# Antibody variants against a Zn-dependent protease with an MMP-like domain

Target protease: MPVRMSDDDFDGLVSDALDTIPAELTDAIDNVVILVEAHNPEAPDILGLYHGVALTSRDHDYGGFLPDTITIYREPILAMCHSREQVVHEVAVTVIHEIAHHFGIDDAWLHANGWG

Starting antibody Fv: VH: EVQLVESGGGLVQPGGSLRLSCAASGFKKFNSIINWVRQAPGKGLEWVGEIRINTKGDTTHYAESVKGRFTISRDDSKNSLYLQMNSLKTEDTAVYYCARTLIIILEDGSERLHMNPWGQGTTVTVSS VL: DIVMTQTPLSLSVTPGQPASISCKSSQSLLYSNGHTRFNWVLQKPGQSPQRLIYEVSNRASGVPDRFSGSGSGTDFTLKISRVEAEDVGVYYCMQQLTLITFGQGTKLEIK

The predicted pose of the binder on its target:
């Protein structure tokens, strides 16, 4: 049966998960903003989404700096988990995989660091 | 649950200096507010200061009782936050806690603040 | 500067009886999105402070349902429907609208 919890409980598990992110991966990010939403309306099954603008890969004259964001989708994560421990693990995996995908860190690195 | 770990407390003479540390992996890489709170022996909780992680640079605020004497800073290379305490007074004797509040942005753009569990604290004794 | 004023400062309760603690803020704690930046924190003897109630009325994880919070604007109340021995400690109200300010604390004892 899928796990149920309050929004505050979920936010606490998100905080726990972020604390487990390997130091090597945190060198790739700086001051990322965390968003929590119920689900993505355009893709209701996705668990998370990294959004950021790589200045070197964009053809924009505007020089403003915007923070990168990671959105964590509560409903699909809860629907696939059966315990609080599974939620912490799944949030951590979601964040790590979104960062890895965004920065081109391949599956071999994830495996070598215990996130395969 | 993972707690922030405070360290660096000890015995120091009035007028001396001490640097407290607050450590947890990853806390400075995600948008957060970190607060120092202290508790003198037999007294209540007293807010000391905060650092708010910001895209355009961190902002800090201090209680009037410590302004000009205490400085909060961070070292990203060590995932550490520091409370530098100068010109210490006997009134600064306390257990010092650091507390992280994760900033979560909701669908309406508003902030939800989730305060992490408090650590054990570190004891500072200012005595002749 | 937001001042938080608790009453009473000390409370002695027979086990099984209710308890009530009041907290008043010097200004409204209502945030622009309708959330109220008011919390209750408990410090049990020999322990670090722990969050008890967040945003006026929401129990933190693991907090028994005999604890309830209520209030709005500037006036807030913590109630314990039936006090148990494990409830002893010092209860602090806390605002987080503008920085952090704590009340003086209310010491709860069993008589």
């Amino acid at each position: 049966m899928p796990v149920r919890m309050s929004d505050d409980d979920f936010d606490g598990l998100v905080s726990d998960a972020l604390d487990t992110i390997p130091a090597e991966l945190t060198d790739a990010i700086d001051n990322v903003v965390i968003l929590v939403e119920a689900h993505n309306p355009e893709a209701p099954d996705i668990l998370g989404l990294y959004h950021g603008v790589a200045l070197t890969s964009r053809d924009h004259d505007y020089g403003g700096f915007l923070p990168d964001t990671i959105t964590i989708y509560r409903e699909p994560i809860l629907a696939m988990c059966h315990s609080r421990e599974q939620v912490v693990h799944e949030v951590a995996v979601t964040v790590i995989h979104e960062i890895a995908h965004h920065f081109g860190i391949d599956d071999a690195w994830l495996h070598a660091n215990g996130w395969g | 649950e993972v707690q922030l770990v405070e360290s660096g407390g000890g015995l120091v003479q009035p007028g001396g200096s001490l640097r407290l540390s607050c450590a947890a992996s990853g806390f400075k890489k995600f948008n957060s507010i970190i607060n120092w709170v202290r508790q003198a022996p037999g007294k209540g909780l007293e807010w000391v200061g905060e650092i708010r992680i910001n895209t355009k640079g961190d902002t800090t605020h201090y209680a009037e009782s410590v302004k000009g004497r205490f400085t909060i800073s961070r070292d990203d290379s060590k995932n550490s936050l520091y409370l530098q305490m100068n010109s210490l007074k006997t009134e600064d004797t306390a257990v010092y806690y650091c507390a992280r509040t994760l900033i979560i942005i909701l669908e309406d753009g508003s902030e939800r603040l989730h305060m992490n569990p408090w650590g054990q604290g570190t004891t500072v004794t200012v005595s002749s | 500067d937001i001042v938080m004023t608790q009453t009473p400062l000390s409370l002695s309760v027979t086990p099984g009886q209710p308890a009530s603690i009041s907290c008043k803020s010097s200004q409204s704690l209502l945030y622009s999105n309708g959330h109220t930046r008011f919390n209750w924190v408990l410090q049990k003897p020999g322990q670090s402070p722990q969050r008890l109630i967040y945003e006026v009325s929401n129990r933190a994880s693991g907090v028994p349902d005999r604890f309830s919070g209520s209030g709005s604007g500037t006036d807030f109340t913590l109630k314990i429907s039936r006090v148990e021995a494990e409830d002893v400690g010092v209860y602090y109200c806390m605002q987080q609208l503008t920085l952090i300010t704590f009340g003086q604390g209310t010491k709860l004892e069993i008589k």

The site on the protease combined an acidic helix, carrying Asp8, Asp9, Asp11, Asp16 and Asp19, with a largely hydrophobic strand running from Val33 to Glu37. Leu18, Ile29, Val32 and Ile34 formed a nonpolar patch. In the starting design, CDR-H1 lay against this patch, CDR-H3 spanned helix and strand, and the light chain met the beginning of the helix.

All structures and binding outcomes here were computed, not measured. Binder residues carry H: or L: for the heavy or light chain, and target residues have no prefix. Numbering is sequential along each chain. Each variant was made from the incumbent, the best design at that point.

## The heavy chain along the helix and strand

The H:Asn116 to Asp variant showed greatly reduced predicted binding. The asparagine, in CDR-H3, had hydrogen-bonded to Ser15. Aspartate has almost the same shape, but its side chain cannot donate a hydrogen bond, and it brings negative charge to an already acidic helix. Either could have mattered, although the variant could not be placed reliably enough to tell.

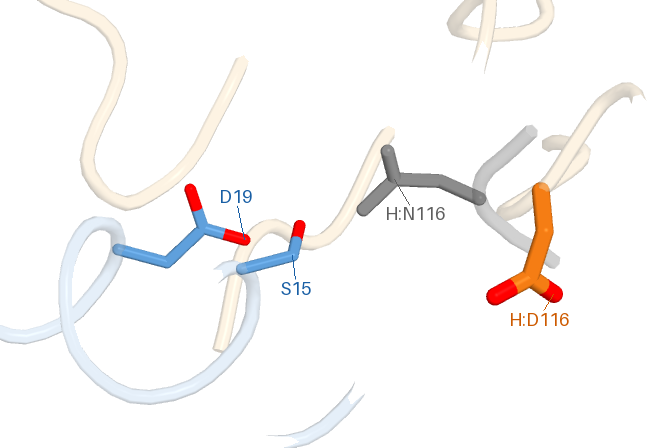
H:Asn116 to Asp, laid onto the earlier pose near Ser15 and Asp19, with the old side chain gray, the new one orange and target residues blue. Dashes in these pictures mark polar contacts in a single prediction; some don't hold up in repeat predictions, and the text doesn't count them.

Set against the incumbent, H:Phe30 to Val was predicted to be worse. The CDR-H1 ring had rested against Leu18, Ile29, Val32 and Ile34. No trustworthy structure emerged for the valine, but a short, branched side chain probably could not cover so broad a patch, however hydrophobic it was.

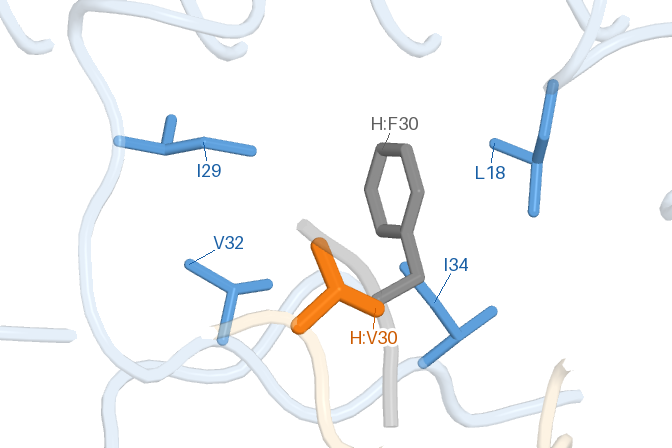
H:Phe30 to Val among Leu18, Ile29, Val32 and Ile34.

For H:Lys29 to Leu with H:Glu107 to His, the model's call was that binding fell sharply. H:Lys29 had lain against Thr26 and Ile29 and hydrogen-bonded to the Thr26 backbone, while its main chain paired with Asn31 and Val32. H:Glu107 had bonded to the Ala38 backbone, close to the like charge of Glu37. Leucine offers no side-chain donor, and any relief of repulsion at H:107 was evidently not enough to save the pair. With the pose uncertain, neither change could be singled out.

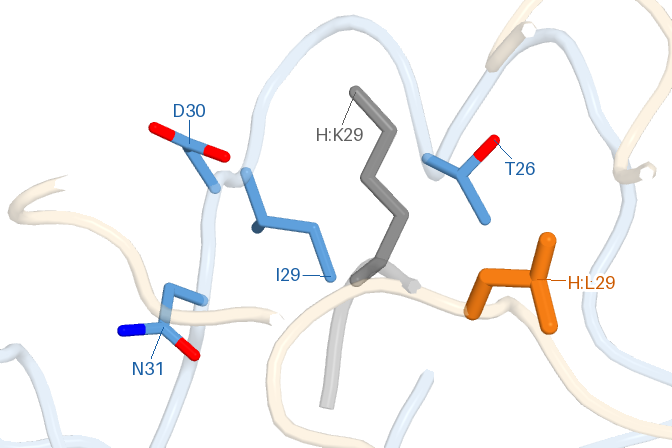
H:Lys29 to Leu, overlaid on the earlier pose beside Thr26, Ile29, Asp30 and Asn31.

By the model's reckoning, H:Asn31 to Trp with H:Leu102 to Tyr made a much weaker binder than the incumbent. H:Asn31 had paired its backbone with Val32 and touched Val33, and H:Leu102 had fitted against Ser15 and Leu18. Bulky aromatics may have crowded these close approaches, but there was no dependable pose to show whether either did.

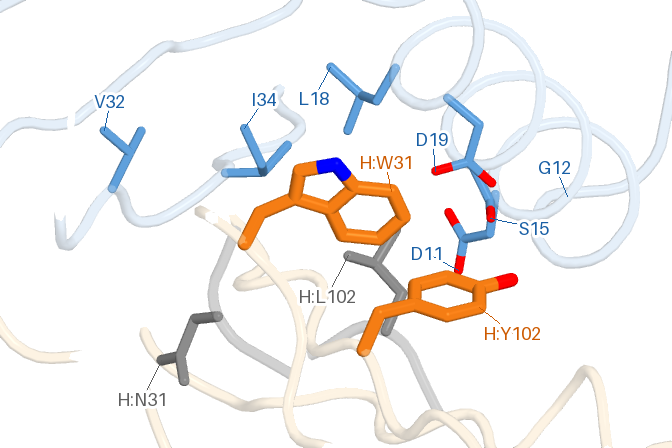
H:Asn31 to Trp and H:Leu102 to Tyr, with target residues including Ser15, Leu18, Val32 and Ile34.

The expected effect on affinity of H:Phe30 to Met with H:Ile104 to Lys was strongly detrimental. Methionine took the ring away from the nonpolar patch. H:Ile104 had touched Asp11 and Val36, so a lysine there might have suited the acid while placing a charge against the hydrophobic strand. The model settled on no clear arrangement, and each change's share of the loss remained unknown.

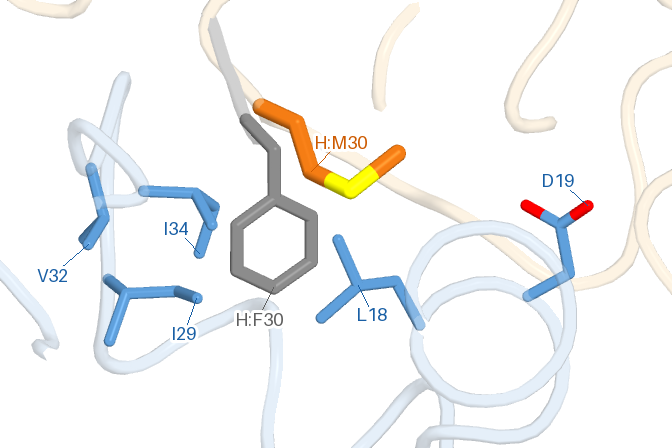
H:Phe30 to Met, superimposed on the earlier pose with Leu18, Asp19, Ile29, Val32 and Ile34.

After H:Glu107 to Asp, the binder was predicted to bind about as before. The shorter acid still lay against Glu37, so the like-charge pairing persisted. The bond to the Ala38 backbone disappeared, and elsewhere H:Thr55 came to touch Asn31. That bond therefore seemed to contribute little. The starting design remained the incumbent.

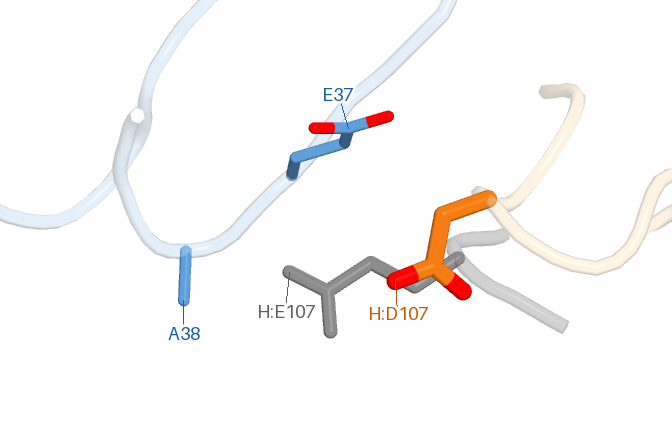
H:Glu107 to Asp beside Glu37 and Ala38.

## Around Asp19 and the target's loops

The variant combining H:Asn31 to Leu and H:Arg100 to Lys showed reduced binding in the prediction. Leucine preserved the backbone pairing with Val32 and the contact with Val33, and lysine preserved the salt bridge to Asp19. An unfavorable approach between H:Asp76 and Asp30 even disappeared, so the contacts did not explain the decline.

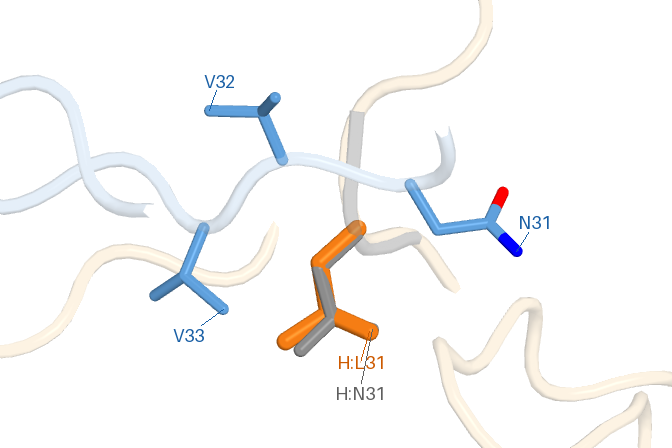
H:Asn31 to Leu next to target Asn31, Val32 and Val33.

Compared with the incumbent, H:Lys29 to Thr with H:Arg100 to His was computed to be far worse. No reliable pose was found. Histidine is shorter than arginine and mostly neutral, making it an unlikely partner for a salt bridge with Asp19. Threonine probably could not reproduce the lysine's reach along Thr26 and Ile29. Both variants that replaced H:Lys29 had now fared badly, though each carried another change.

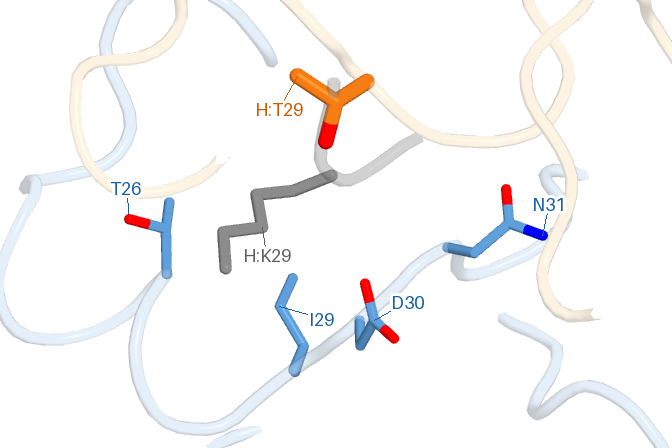
H:Lys29 to Thr, laid onto the earlier pose with Thr26, Ile29, Asp30 and Asn31.

For H:Asn31 to Glu with H:Lys56 to Tyr, the model's call was that binding rose, and this variant became the incumbent. Glutamate held the same Val32 and Val33 contacts that asparagine and leucine had. In CDR-H2, H:Lys56 had only grazed Phe65, whereas the tyrosine lay against it and hydrogen-bonded to its backbone. That added foothold was a plausible source of the gain, but neither change was tested alone.

The rest of the interface also adjusted. H:Ile104 left Asp11 and gained Ile34, while L:Tyr54 bonded to the Asp8 backbone and touched Gly12, which H:His114 released. H:Asp76 no longer sat close to Asp30.

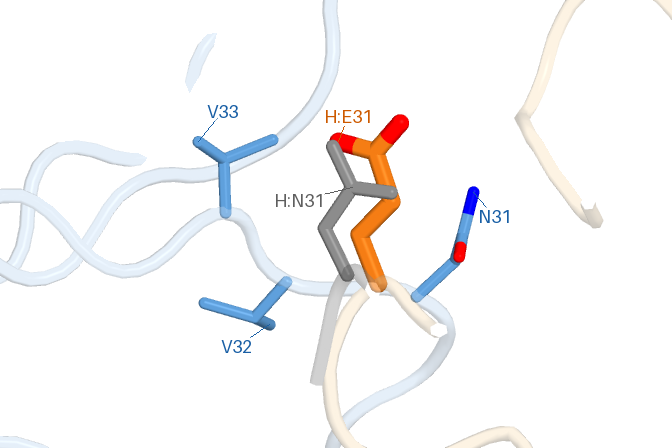
H:Asn31 to Glu next to target Asn31, Val32 and Val33.

## CDR-H3 on the strand, and the light-chain flank

By the model's reckoning, H:Ile104 to Val with L:Ser61 to Asp gave a far weaker binder than the new incumbent. The isoleucine had bridged Val14 and Ser15 on the helix and Ile34 and Val36 on the strand; valine, one carbon smaller, reached only the strand. L:Ser61, which by now hydrogen-bonded to Asp16, became an acid facing that same acid. Both effects looked costly, and new contacts from H:His114 to Asp11 and L:Asn58 to Asp8 did not compensate.

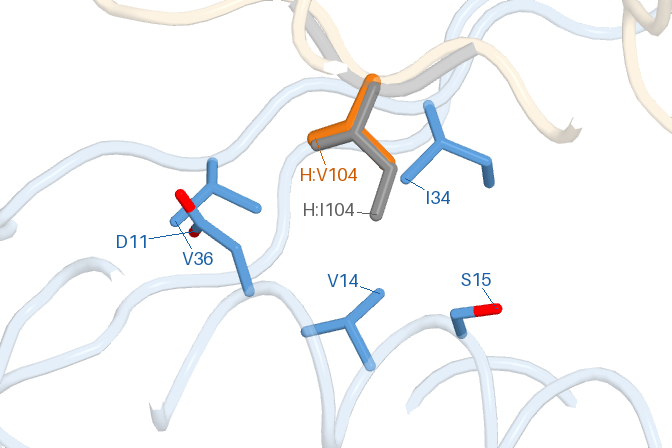
H:Ile104 to Val with Asp11, Val14, Ser15, Ile34 and Val36.

The modelled effect on affinity of H:Ile104 to Trp with H:Ile105 to Leu was severely detrimental. Tryptophan kept the isoleucine's partners and added Asp11. At H:105, leucine retained the backbone bonds to Ile34 and Val36 and the contact with Val33, but lost Leu35. Farther off, H:Arg112 shifted its packing from Asp8 to Asp11, and hydrogen bonds from H:Lys29 to the Thr26 backbone and H:Asn116 to Asp19 were lost. The large indole may have unsettled the fit, the leucine may have covered the strand less well, or both.

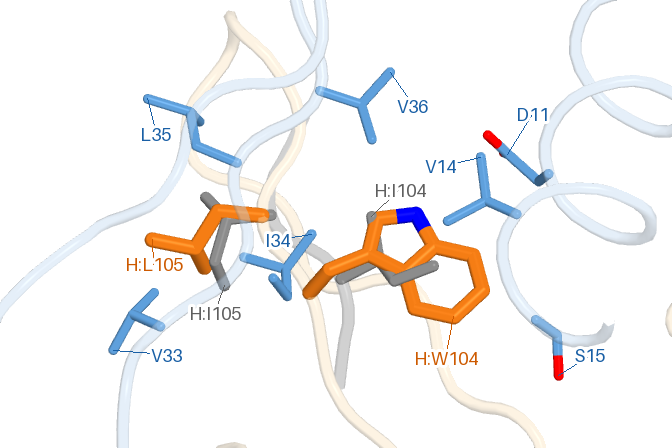
H:Ile104 to Trp and H:Ile105 to Leu, with Asp11, Val14, Ser15 and Val33 through Val36.

After H:Ile105 to Tyr with L:Tyr31 to Asp, the binder was expected to bind more tightly, and both changes were carried forward. Like the isoleucine, H:Tyr105 covered Val33 and Leu35 and paired its backbone with Ile34 and Val36. Position L:31 had no consistent contact with the target before or after. H:Arg112 gained packing against Asp11, and L:Asn58 drew away from Asp8. A flat ring might have covered the strand more fully, but the contacts offered no clear reason for the gain.

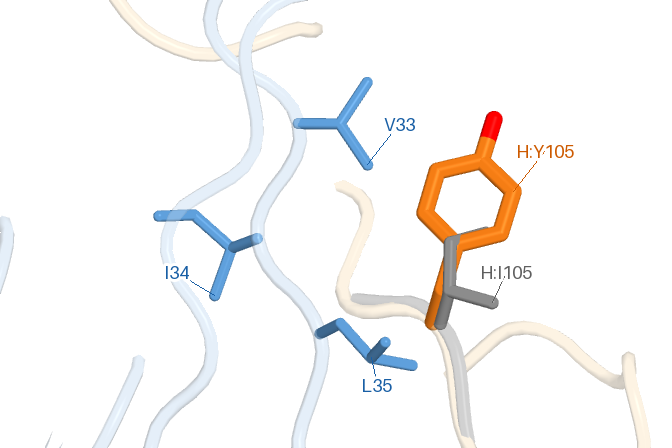
H:Ile105 to Tyr with Val33, Ile34 and Leu35.

## CDR-L2 and the beginning of the helix

The L:Glu55 to Arg variant showed improved predicted binding and became the incumbent. The glutamate had sat near the like charge of Asp8, whereas arginine formed salt bridges with Asp8 and Asp11. The heavy chain also closed in on Asp11: H:Ile104 touched it again, and H:His114 both touched and hydrogen-bonded to it. Because this change came alone, the gain belonged to it, most plausibly through turning repulsion into attraction.

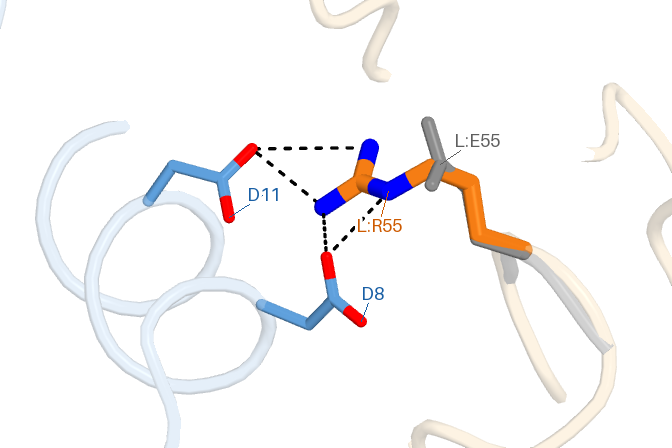
L:Glu55 to Arg beside Asp8 and Asp11.

Against that incumbent, L:Arg55 to His with L:Asn58 to Lys was predicted to be roughly equivalent, and it was not kept. Histidine gave up the arginine's salt bridges and merely brushed Asp11. Lysine kept the Asp8 contact that L:Asn58 had regained and added a salt bridge to Asp9. Elsewhere, H:Ile104 lost Val36, L:Tyr54 its bond to the Asp8 backbone, and L:Ser61 its bond to Asp16. The even result suggested that positive charge elsewhere along this acidic stretch could offset losing the arginine.

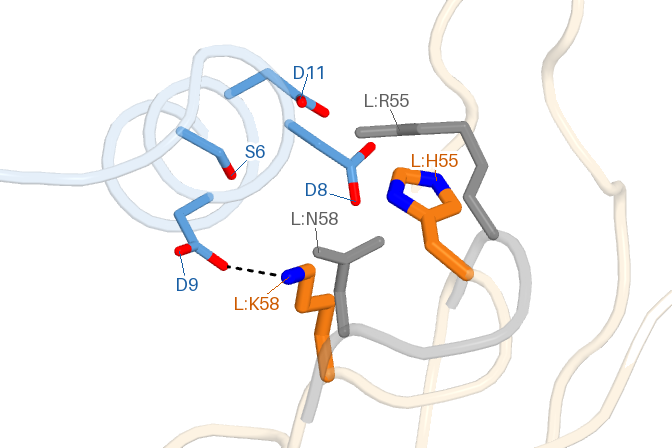
L:Arg55 to His and L:Asn58 to Lys, with Ser6, Asp8, Asp9 and Asp11.

For H:Lys28 to Ile with L:Arg55 to Glu, the model's call was that binding fell. H:Lys28 had paired its backbone with Asn31, which the isoleucine scarcely reached. Restoring glutamate at L:55 traded the salt bridges for the old repulsion with Asp8, and H:Ile104 and H:His114 let go of Asp11. New packing of H:Phe30 against Val32 and H:Arg112 against Asp8 did not make up the difference. Given the earlier single change at L:55, the reversal could have explained the loss by itself, leaving the effect at H:28 unresolved.

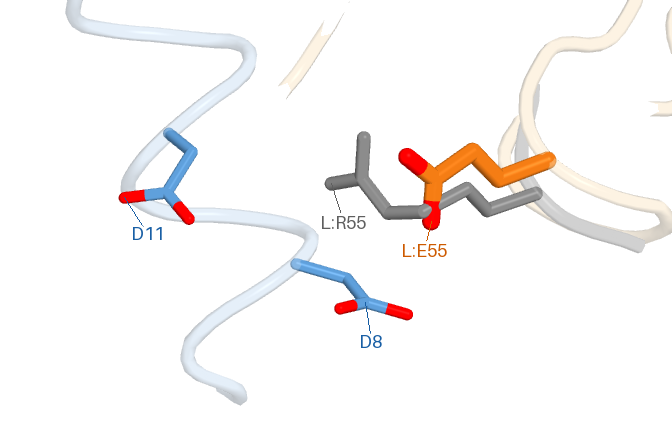
L:Arg55 to Glu beside Asp8 and Asp11.

## The interface as a whole

The best design was the one produced by L:Glu55 to Arg, which also carried H:Asn31 to Glu, H:Lys56 to Tyr, H:Ile105 to Tyr and L:Tyr31 to Asp. It was predicted to bind far better than the start, and its interface was modelled with confidence.

Its sequence: VH: EVQLVESGGGLVQPGGSLRLSCAASGFKKFESIINWVRQAPGKGLEWVGEIRINTYGDTTHYAESVKGRFTISRDDSKNSLYLQMNSLKTEDTAVYYCARTLIIYLEDGSERLHMNPWGQGTTVTVSS VL: DIVMTQTPLSLSVTPGQPASISCKSSQSLLDSNGHTRFNWVLQKPGQSPQRLIYRVSNRASGVPDRFSGSGSGTDFTLKISRVEAEDVGVYYCMQQLTLITFGQGTKLEIK

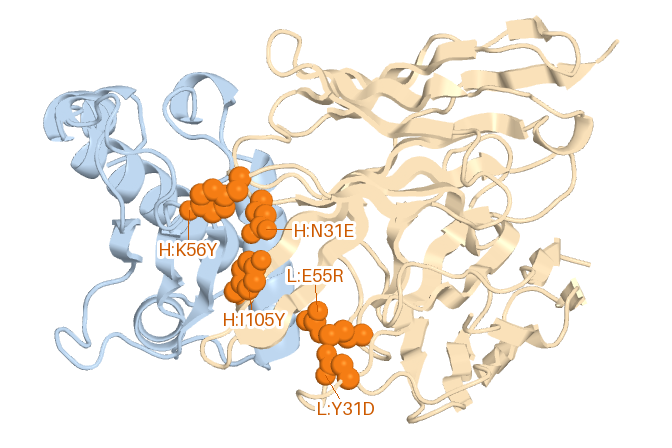
The final complex, with the target pale blue, the binder pale orange and side chains that differ from the start as orange spheres.

Along the acidic helix, the predictions favored positive charges and hydrogen-bond donors. The clearest case was arginine at L:55, which joined H:Arg112 and H:His114 around Asp8 and Asp11, while H:Arg100 paired with Asp19. On the nonpolar surface they favored close-fitting hydrophobic side chains: phenylalanine at H:30 and, on the evidence of paired changes, leucine at H:102 and isoleucine at H:104. Tyrosines at H:105 over the strand and H:56 against Phe65 belonged to favored variants, though neither was isolated. Backbone pairing from H:Lys28, H:Lys29, H:Glu31 and H:Tyr105 aligned the loops with the target from Asn31 to Val36.

The predictions argued against acids facing the helix, at L:55, H:116 and probably L:61, and against a small side chain at H:30. More tentatively, they disfavored replacing H:Lys29 or H:Arg100, adding bulk at H:102, and making H:104 smaller, larger or charged.